# Designing a minibinder for a DUF1330 protein

The target is a DUF1330 domain-containing protein from Alteromonadales.

Target sequence: MKCYVITNYSVDQNKLDEYLEYTKKATEITTKFGGRLLVASQENQVVEGHPENIIAVIEFDSKEQAQMWYTSEEYTAIKDLRTKVTIAGWLIFSDEFKL

Starting binder sequence: GEVSFSELIEMSREERREFFAENGIEVDEDEDEDEDEDEKGRAKRNFRFYLLFQIVLVVRARYPNGDKETLRRESRKLVEKFYQ

Here is the predicted structure of the unmutated complex.
């Protein structure tokens, strides 16, 4: 059963270089753990609510694989950098809906 | 107009090269040929293009009224610093 890492966030405009550093490291680590980028958008049509402007969806083969990625030594080492460069946001795991 | 990341990923190899070249970024997709053959390779390629696309967006955010040469020059600086 696939698992989706869904994140919605905004970036501190005073820390764009640090954001690029995070992005470089995060993409390398996520690739290592088998994540696949399905959605990445800075321009979203807001139909309802007050989301942040950026949404990303990353697909993993299983929730266990997503958990291995998120708790890995590699990703854990950059969690502080992610927090430093974002103003607001959240990250969740959501399981694939099967019919 | 504006190109989304979804549109960028669905472009042909030549169209993507031209998009990045217009933004001052040179890409060599020949080194990515093996990565396009399966889902794992496509994911690795997509993450590489995601980083380059974020560089384009960061430059546009920093220089919203920047002329073409400024945007291209600043993109090349960020590629040299963050992309390998």
């Amino acid at each position: 059963m696939k698992c989706y890492v869904i994140t919605n966030y905004s970036v501190d405009q005073n820390k764009l270089d640090e954001y690029l550093e995070y992005t470089k490291k995060a993409t390398e680590i996520t690739t290592k753990f088998g994540g696949r980028l399905l959605v990445a958008s800075q321009e979203n049509q807001v139909v309802e609510g007050h989301p942040e402007n950026i949404i990303a969806v990353i697909e993993f083969d299983s929730k266990e694989q997503a958990q291995m990625w998120y708790t890995s030594e590699e990703y854990t080492a950059i969690k502080d950098l992610r927090t430093k460069v974002t103003i607001a946001g959240w990250l969740i795991f959501s399981d694939e809906f099967k019919l | 107009g504006e190109v989304s990341f979804s549109e960028l990923i669905e472009m042909s190899r030549e169209e993507r090269r031209e998009f990045f070249a217009e933004n001052g970024i040179e890409v060599d997709e020949d080194e990515d040929e093996d990565e396009d053959e399966d889902e794992k390779g496509r994911a690795k390629r997509n993450f590489r293009f995601y980083l380059l696309f974020q560089i384009v967006l960061v430059v546009r955010a920093r220089y919203p009224n920047g002329d073409k040469e400024t945007l291209r020059r600043e993109s090349r600086k960020l590629v040299e610093k963050f992309y390998q």

All structures and outcomes described here are computed predictions, and none has been checked by experiment.

## The binder's fourth helix and its surroundings

The first trial combines Phe47Leu and Leu57Gln, and the result is predicted to bind much more weakly than the starting design. Both positions lie on the binder's fourth helix. Phe47 rests against the target's Thr27, Thr30, Gly35, Arg36 and Leu37, while Leu57 touches the target's Gln42. The variant has no reliable placement on the target. A smaller side chain at 47 and a polar one at 57 could each cost nonpolar contact, but their effects cannot be separated.

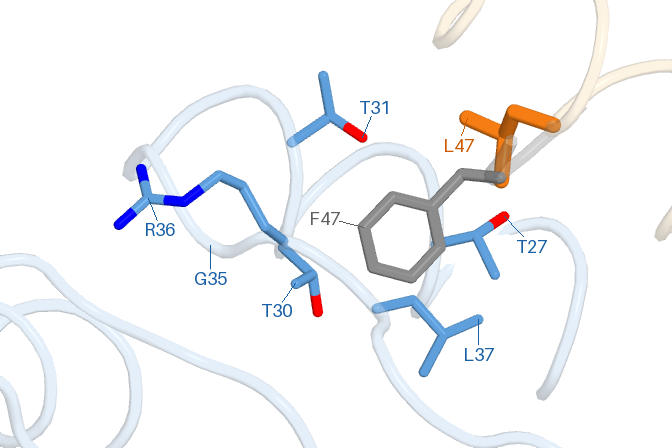
Phe47Leu near the target's Thr27, Thr30 and Leu37, with the old side chain in gray, the new one in orange and target residues in blue. In every panel, a dashed line is a polar contact in that particular model; only those that persist from model to model count as bonds in the text.

With Ser6Arg in the first helix and Phe53Tyr in the fourth, the binder is predicted to bind more tightly. The contacts offer little explanation. Neither residue at position 6 holds a steady contact with the target, and Tyr53 lacks even the faint touch that Phe53 makes with the target's Gln42. Both substitutions go forward into the working design.

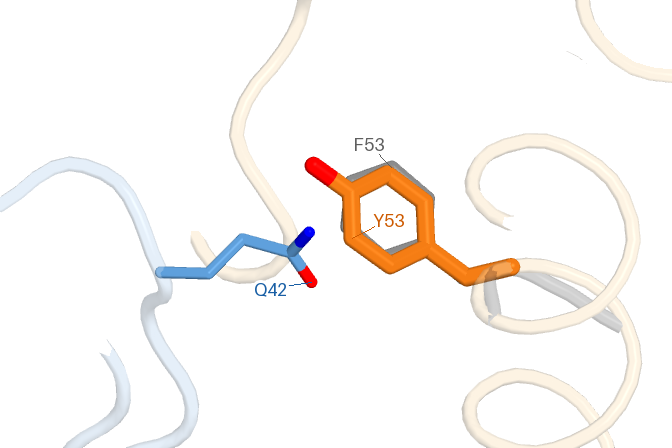
Phe53Tyr and the target's Gln42.

## The target's acidic pair, Asp17 and Glu21

Lys81His, tried alone, gives a design predicted to bind much more weakly. Lys81, in the binder's fifth helix, forms a salt bridge with the target's Asp17, whereas histidine makes a hydrogen bond to Glu21. The binder's neighboring Phe82 also trades contact with Asp17 for Lys24. Histidine is shorter than lysine and mostly uncharged at neutral pH, so the likely cost is the loss of a positive charge beside this acidic patch. Lys81 stays.

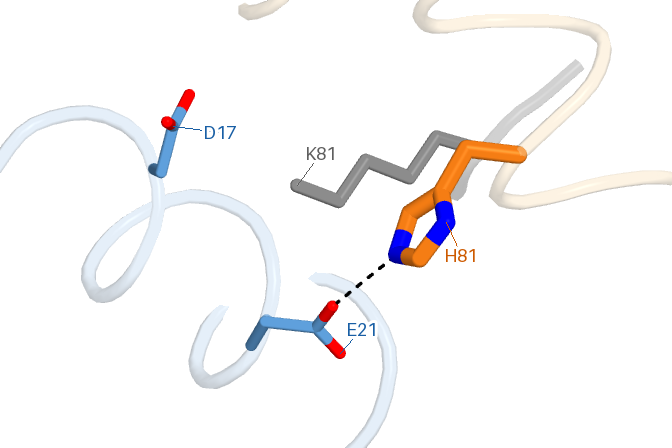
Lys81His with the target's Asp17 and Glu21.

## The middle of the interface

Tyr50Trp is predicted to bind about as tightly as the working design. The binder's Tyr50 sits against the target's Thr23, Leu37 and Ala40. Tryptophan keeps the latter two, gives up Thr23 and reaches the target's Ser41 and Ile54. Nearby, the binder's Gln54 gains a hydrogen bond to Tyr19, while its Phe5 loses touch with Leu37. The larger ring seems to fit, with gains and losses that cancel, and tyrosine is retained.

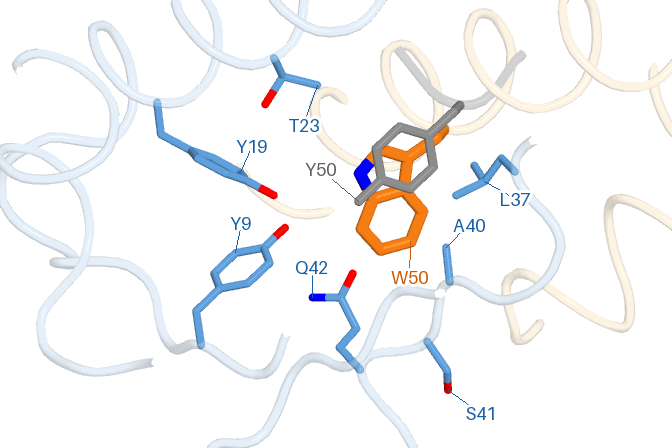
Tyr50Trp among the target's Thr23, Leu37, Ala40 and Ser41.

The next trial pairs Glu2Ala with Gln54Tyr, and the binder is predicted to bind far more weakly. In the working design, Glu2 lies in a loop near the target's like-charged Glu43, and Gln54 hydrogen-bonds to the target's Gln42. No dependable complex emerges for the variant. Removing a repulsive charge should do little harm, so suspicion falls on the bulky ring replacing glutamine's amide, although the trial does not isolate it.

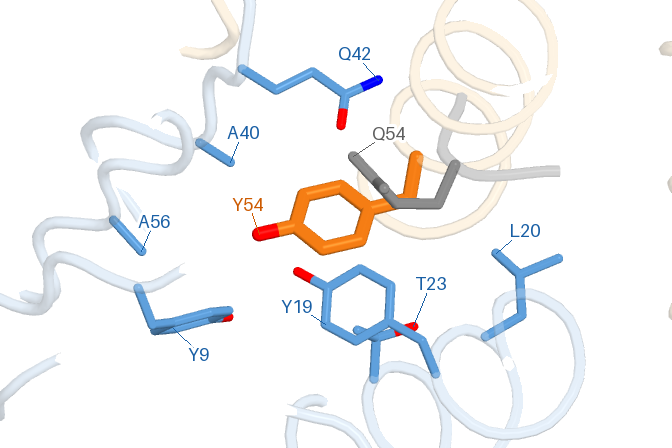
Gln54Tyr near the target's Tyr19, Thr23 and Gln42.

## The two ends of the fourth helix

A binder carrying Glu39Asp and Ala61Asn is predicted to bind much more weakly. Its Glu39 normally lies along the target's Arg36 and forms a salt bridge with it, despite the target's Glu59 nearby. Aspartate, one carbon shorter, only grazes the arginine. At the other end, Asn61 turns alanine's marginal contacts into a hydrogen bond with the target's Gln13 and firmer contact with Leu16. Those gains may not cover the lost salt bridge, and both new residues also tend to be poorer helix formers. Neither is kept.

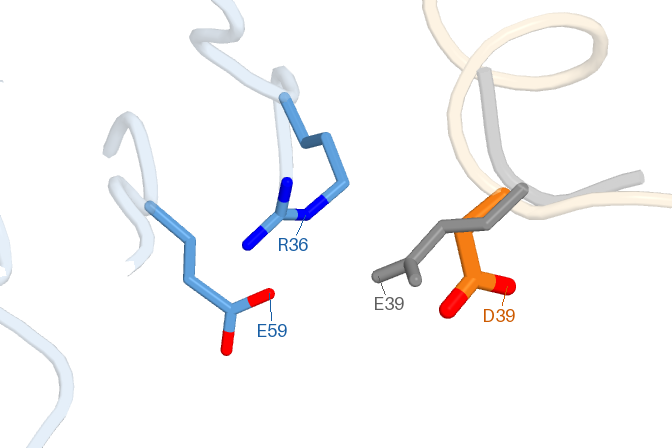
Glu39Asp with the target's Arg36 and Glu59.

Arg62Tyr together with Leu78Asn is predicted to bind far more weakly. The binder's Arg62 leans on the target's Leu16 and pairs with Asp17, while Leu78, in the fifth helix, touches the target's Leu20. The variant's position on the target is uncertain. Tyrosine cannot supply arginine's charge, and asparagine offers neither leucine's nonpolar surface nor a charge to attract Asp17, so either could be responsible.

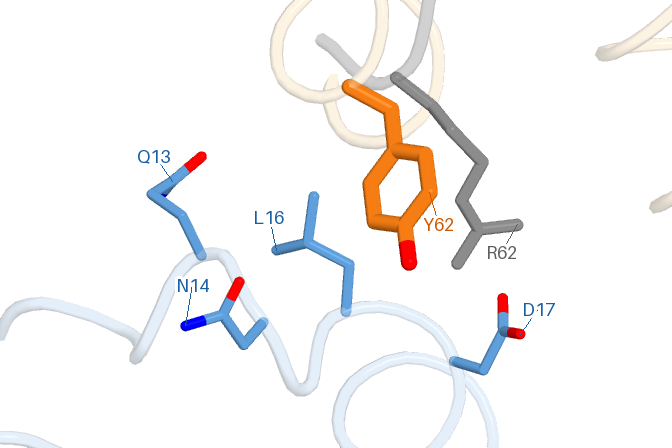
Arg62Tyr beside the target's Gln13, Leu16 and Asp17.

## Packing along the target's helix and strand

Next come Tyr50Phe and Phe82His, a combination predicted to bind much more weakly than the working design. The first removes the hydroxyl from the ring facing the target's Thr23, Leu37 and Ala40. The second puts a smaller, more polar ring where Phe82 covers the target's Asp17, Leu20 and Glu21. Poorer coverage of Leu20 is a plausible cause, but with no trustworthy model of the complex, a role for the hydroxyl remains open.

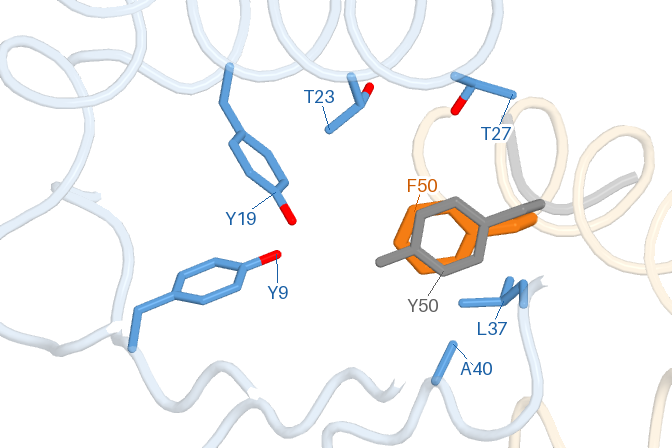
Tyr50Phe among the target's Tyr19, Thr23, Leu37 and Ala40.

When Ala43Thr accompanies Gln54Tyr, the design is predicted to bind far more weakly. The binder's small Ala43 fits against the target's Arg36, where a branched threonine might crowd the contact or strain the helix. Tyrosine again displaces the glutamine that bonds to Gln42, and again no clear binding arrangement appears. Two such results with different partners strengthen the case against Tyr54 without proving it.

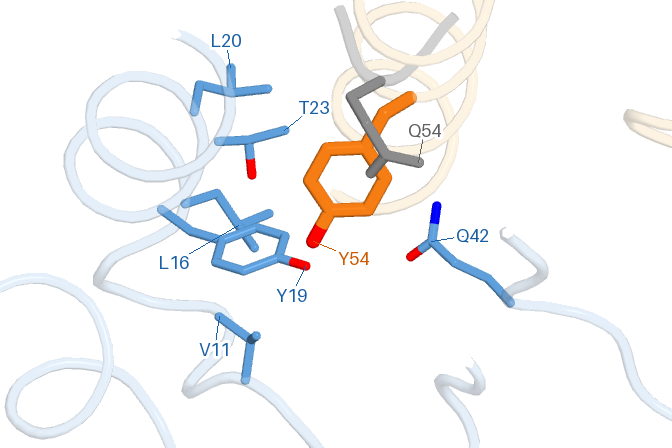
Gln54Tyr with the target's Tyr19, Leu20, Thr23 and Gln42.

The trial of Leu57His with Phe82Ile yields a binder predicted to bind much more weakly. Leucine's contact with the target's Gln42 and phenylalanine's with Asp17, Leu20 and Glu21 are both at stake, and the variant cannot be placed reliably. Isoleucine is still nonpolar, so if position 82 is the cause, the size or flat shape of the ring probably matters. The polar histidine at 57 is an equally possible cause.

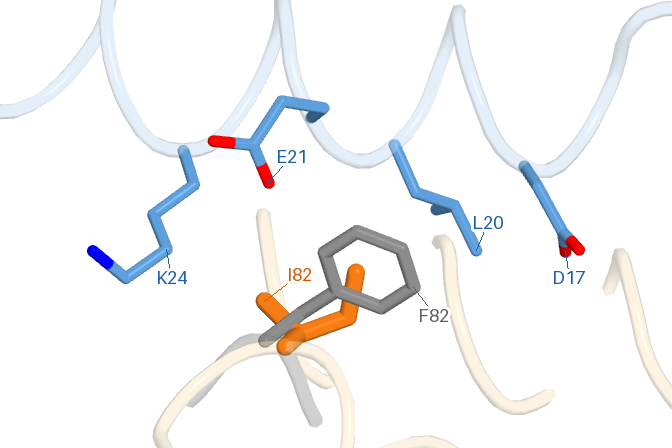
Phe82Ile beside the target's Asp17, Leu20, Glu21 and Lys24.

Combining Phe47Leu with Leu57His gives a design predicted to bind far more weakly. As in the first trial, the ring facing the target's Thr27, Thr30 and Leu37 shrinks while the leucine beside Gln42 turns polar, and no convincing complex forms. Every variant altered at 57 has fared badly, but each carries another substitution too. The working design keeps Phe47 and Leu57.

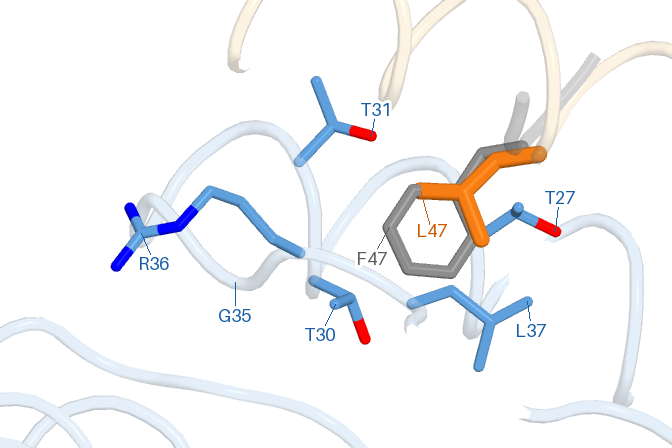
Phe47Leu facing the target's Thr27, Thr30, Arg36 and Leu37.

## The binder's N-terminal loop

Glu2Leu on its own is predicted to bind more tightly. Glutamate puts a negative charge near the target's Glu43, whereas leucine is neutral and makes no lasting contact with the target. The benefit therefore probably comes from relieving repulsion. This also suggests that Gln54Tyr drove the earlier loss with Glu2Ala, since alanine removes the same charge. Leu2 joins the working design.

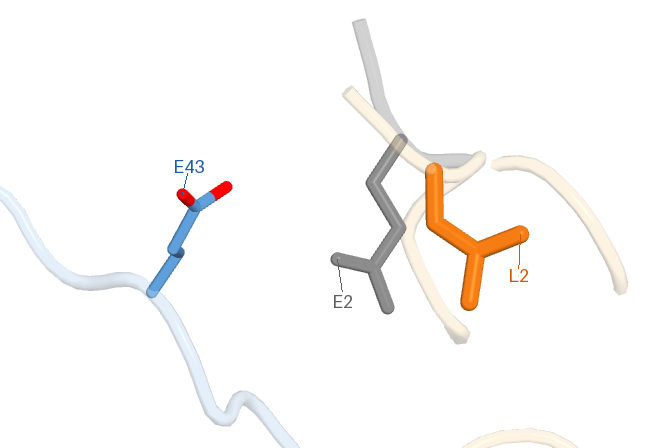
Glu2Leu and the target's Glu43.

## The threonine patch and the acidic pair

With Phe47Met and Leu78Arg, the binder is predicted to bind more tightly than the working design. Met47 keeps contact with the target's Thr27, Thr30 and Leu37 but leaves Gly35 and Arg36. Its flexible, unbranched chain may fit here in a way leucine's does not.

Arg78 gives up leucine's contact with the target's Leu20 and forms a salt bridge with Asp17. The binder's Lys81 switches from Asp17 to Glu21, and its Phe82 shifts from Asp17 to Lys24. Both acidic residues now have positive partners, a plausible source of the gain, though neither substitution is tested alone. Both are carried forward.

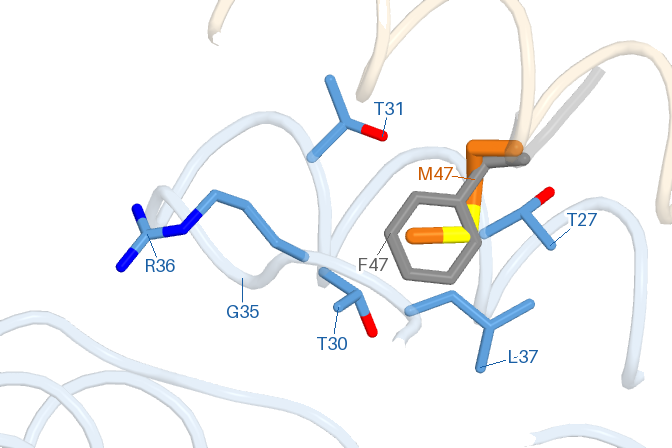
Phe47Met against the target's Thr27, Thr30 and Leu37.

## Around the binder's Tyr50 and Tyr53

Tyr50Trp paired with Tyr53Phe is predicted to bind more weakly. Trp50 still touches the target's Leu37 and Ala40 but loses Thr23, this time with no new partners. Position 53 has no stable target contact with either ring, and farther away the binder's Lys81 loses its salt bridge to Glu21. Tryptophan made little difference earlier, which points tentatively to position 53, although the surrounding design has since changed. Both tyrosines stay.

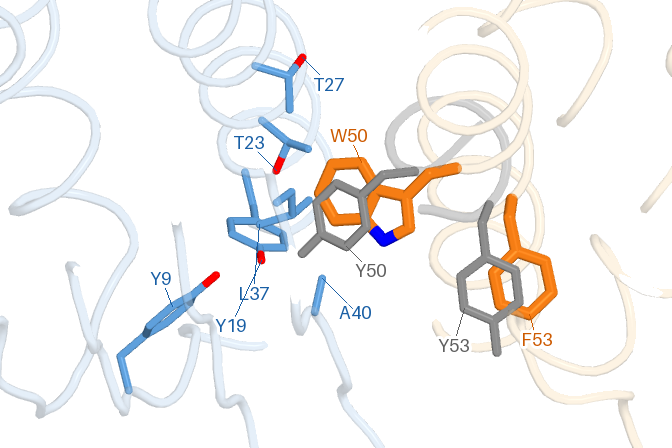
Tyr50Trp and Tyr53Phe, with the target's Thr23, Leu37 and Ala40.

Taken alone, Tyr53Phe is predicted to bind much more weakly. Local contacts do not explain this, since neither ring steadily engages the target. The losses appear elsewhere: the binder's Phe5 leaves Ala40, and its Glu39 loses both packing and the salt bridge with Arg36. The hydroxyl may help maintain the binder's shape or orientation. Tyr53 is retained, and the result suggests it contributed to the gain when it arrived with Arg6.

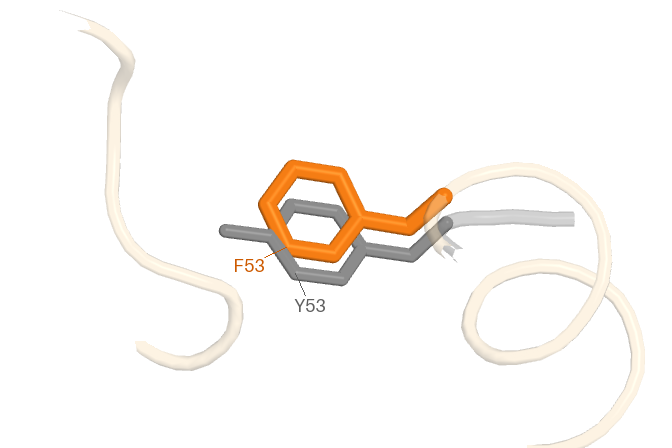
Tyr53Phe, with no target residue near enough to be drawn.

Asn46Val with Tyr53Phe is predicted to bind about as tightly as the working design. The binder's Asn46 has no consistent target contact, but valine nestles against the target's Leu37, while Phe53 just brushes Gln42. Given the large loss from Tyr53Phe alone, Val46 appears to compensate, probably through this added nonpolar contact. There is no net gain, so the pair is not adopted, and valine alongside Tyr53 remains untested.

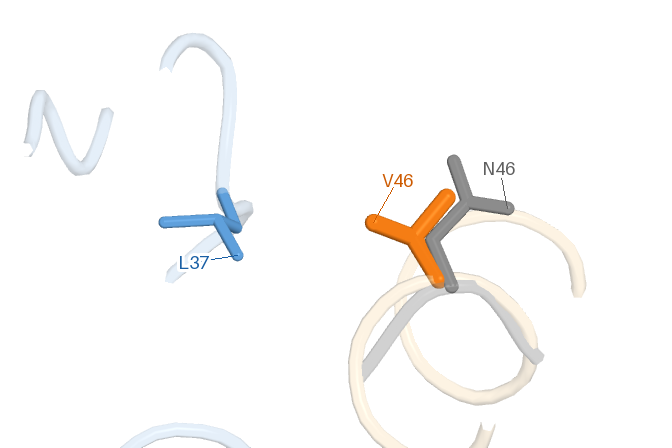
Asn46Val beside the target's Leu37.

## What this target wants from a binder

The best design carries Glu2Leu, Ser6Arg, Phe47Met, Phe53Tyr and Leu78Arg. It is predicted to bind much more tightly than the starting design, through a confidently modelled interface.

Final binder sequence: GLVSFRELIEMSREERREFFAENGIEVDEDEDEDEDEDEKGRAKRNMRFYLLYQIVLVVRARYPNGDKETLRRESRKRVEKFYQ

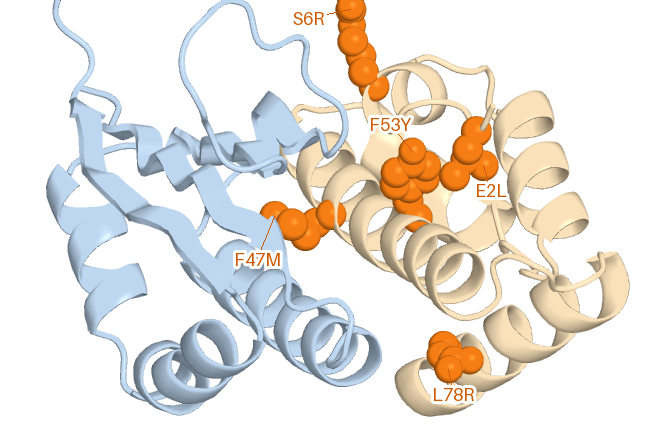
The final complex, with the target in pale blue, the binder in pale orange and side chains that differ from the start as orange spheres.

The predictions favor a largely nonpolar center. The binder's Phe5, Met47 and Tyr50 gather around the target's Leu37, while Leu51, Ile55, Val58 and Phe82 cover the helix running from Leu16 to Lys24. Position 50 can accommodate tryptophan, with no gain. Beside the target's Gln42, the favored arrangement is a hydrogen-bonding Gln54 and a nonpolar Leu57, and Tyr53 is worth keeping despite its lack of direct contact.

At the edges, the predictions favor long side chains of complementary charge: Arg62 and Arg78 for the target's Asp17, Lys81 for Glu21, and Glu39, with a small Ala43 nearby, for Arg36.

The clearest things to avoid are a negative charge at binder position 2, histidine at 81 and removal of the Tyr53 hydroxyl on its own. Aspartate at 39, leucine at 47, tyrosine at 54 or 62, polar residues at 57 and smaller side chains at 82 also look unfavorable, though that evidence comes only from paired substitutions.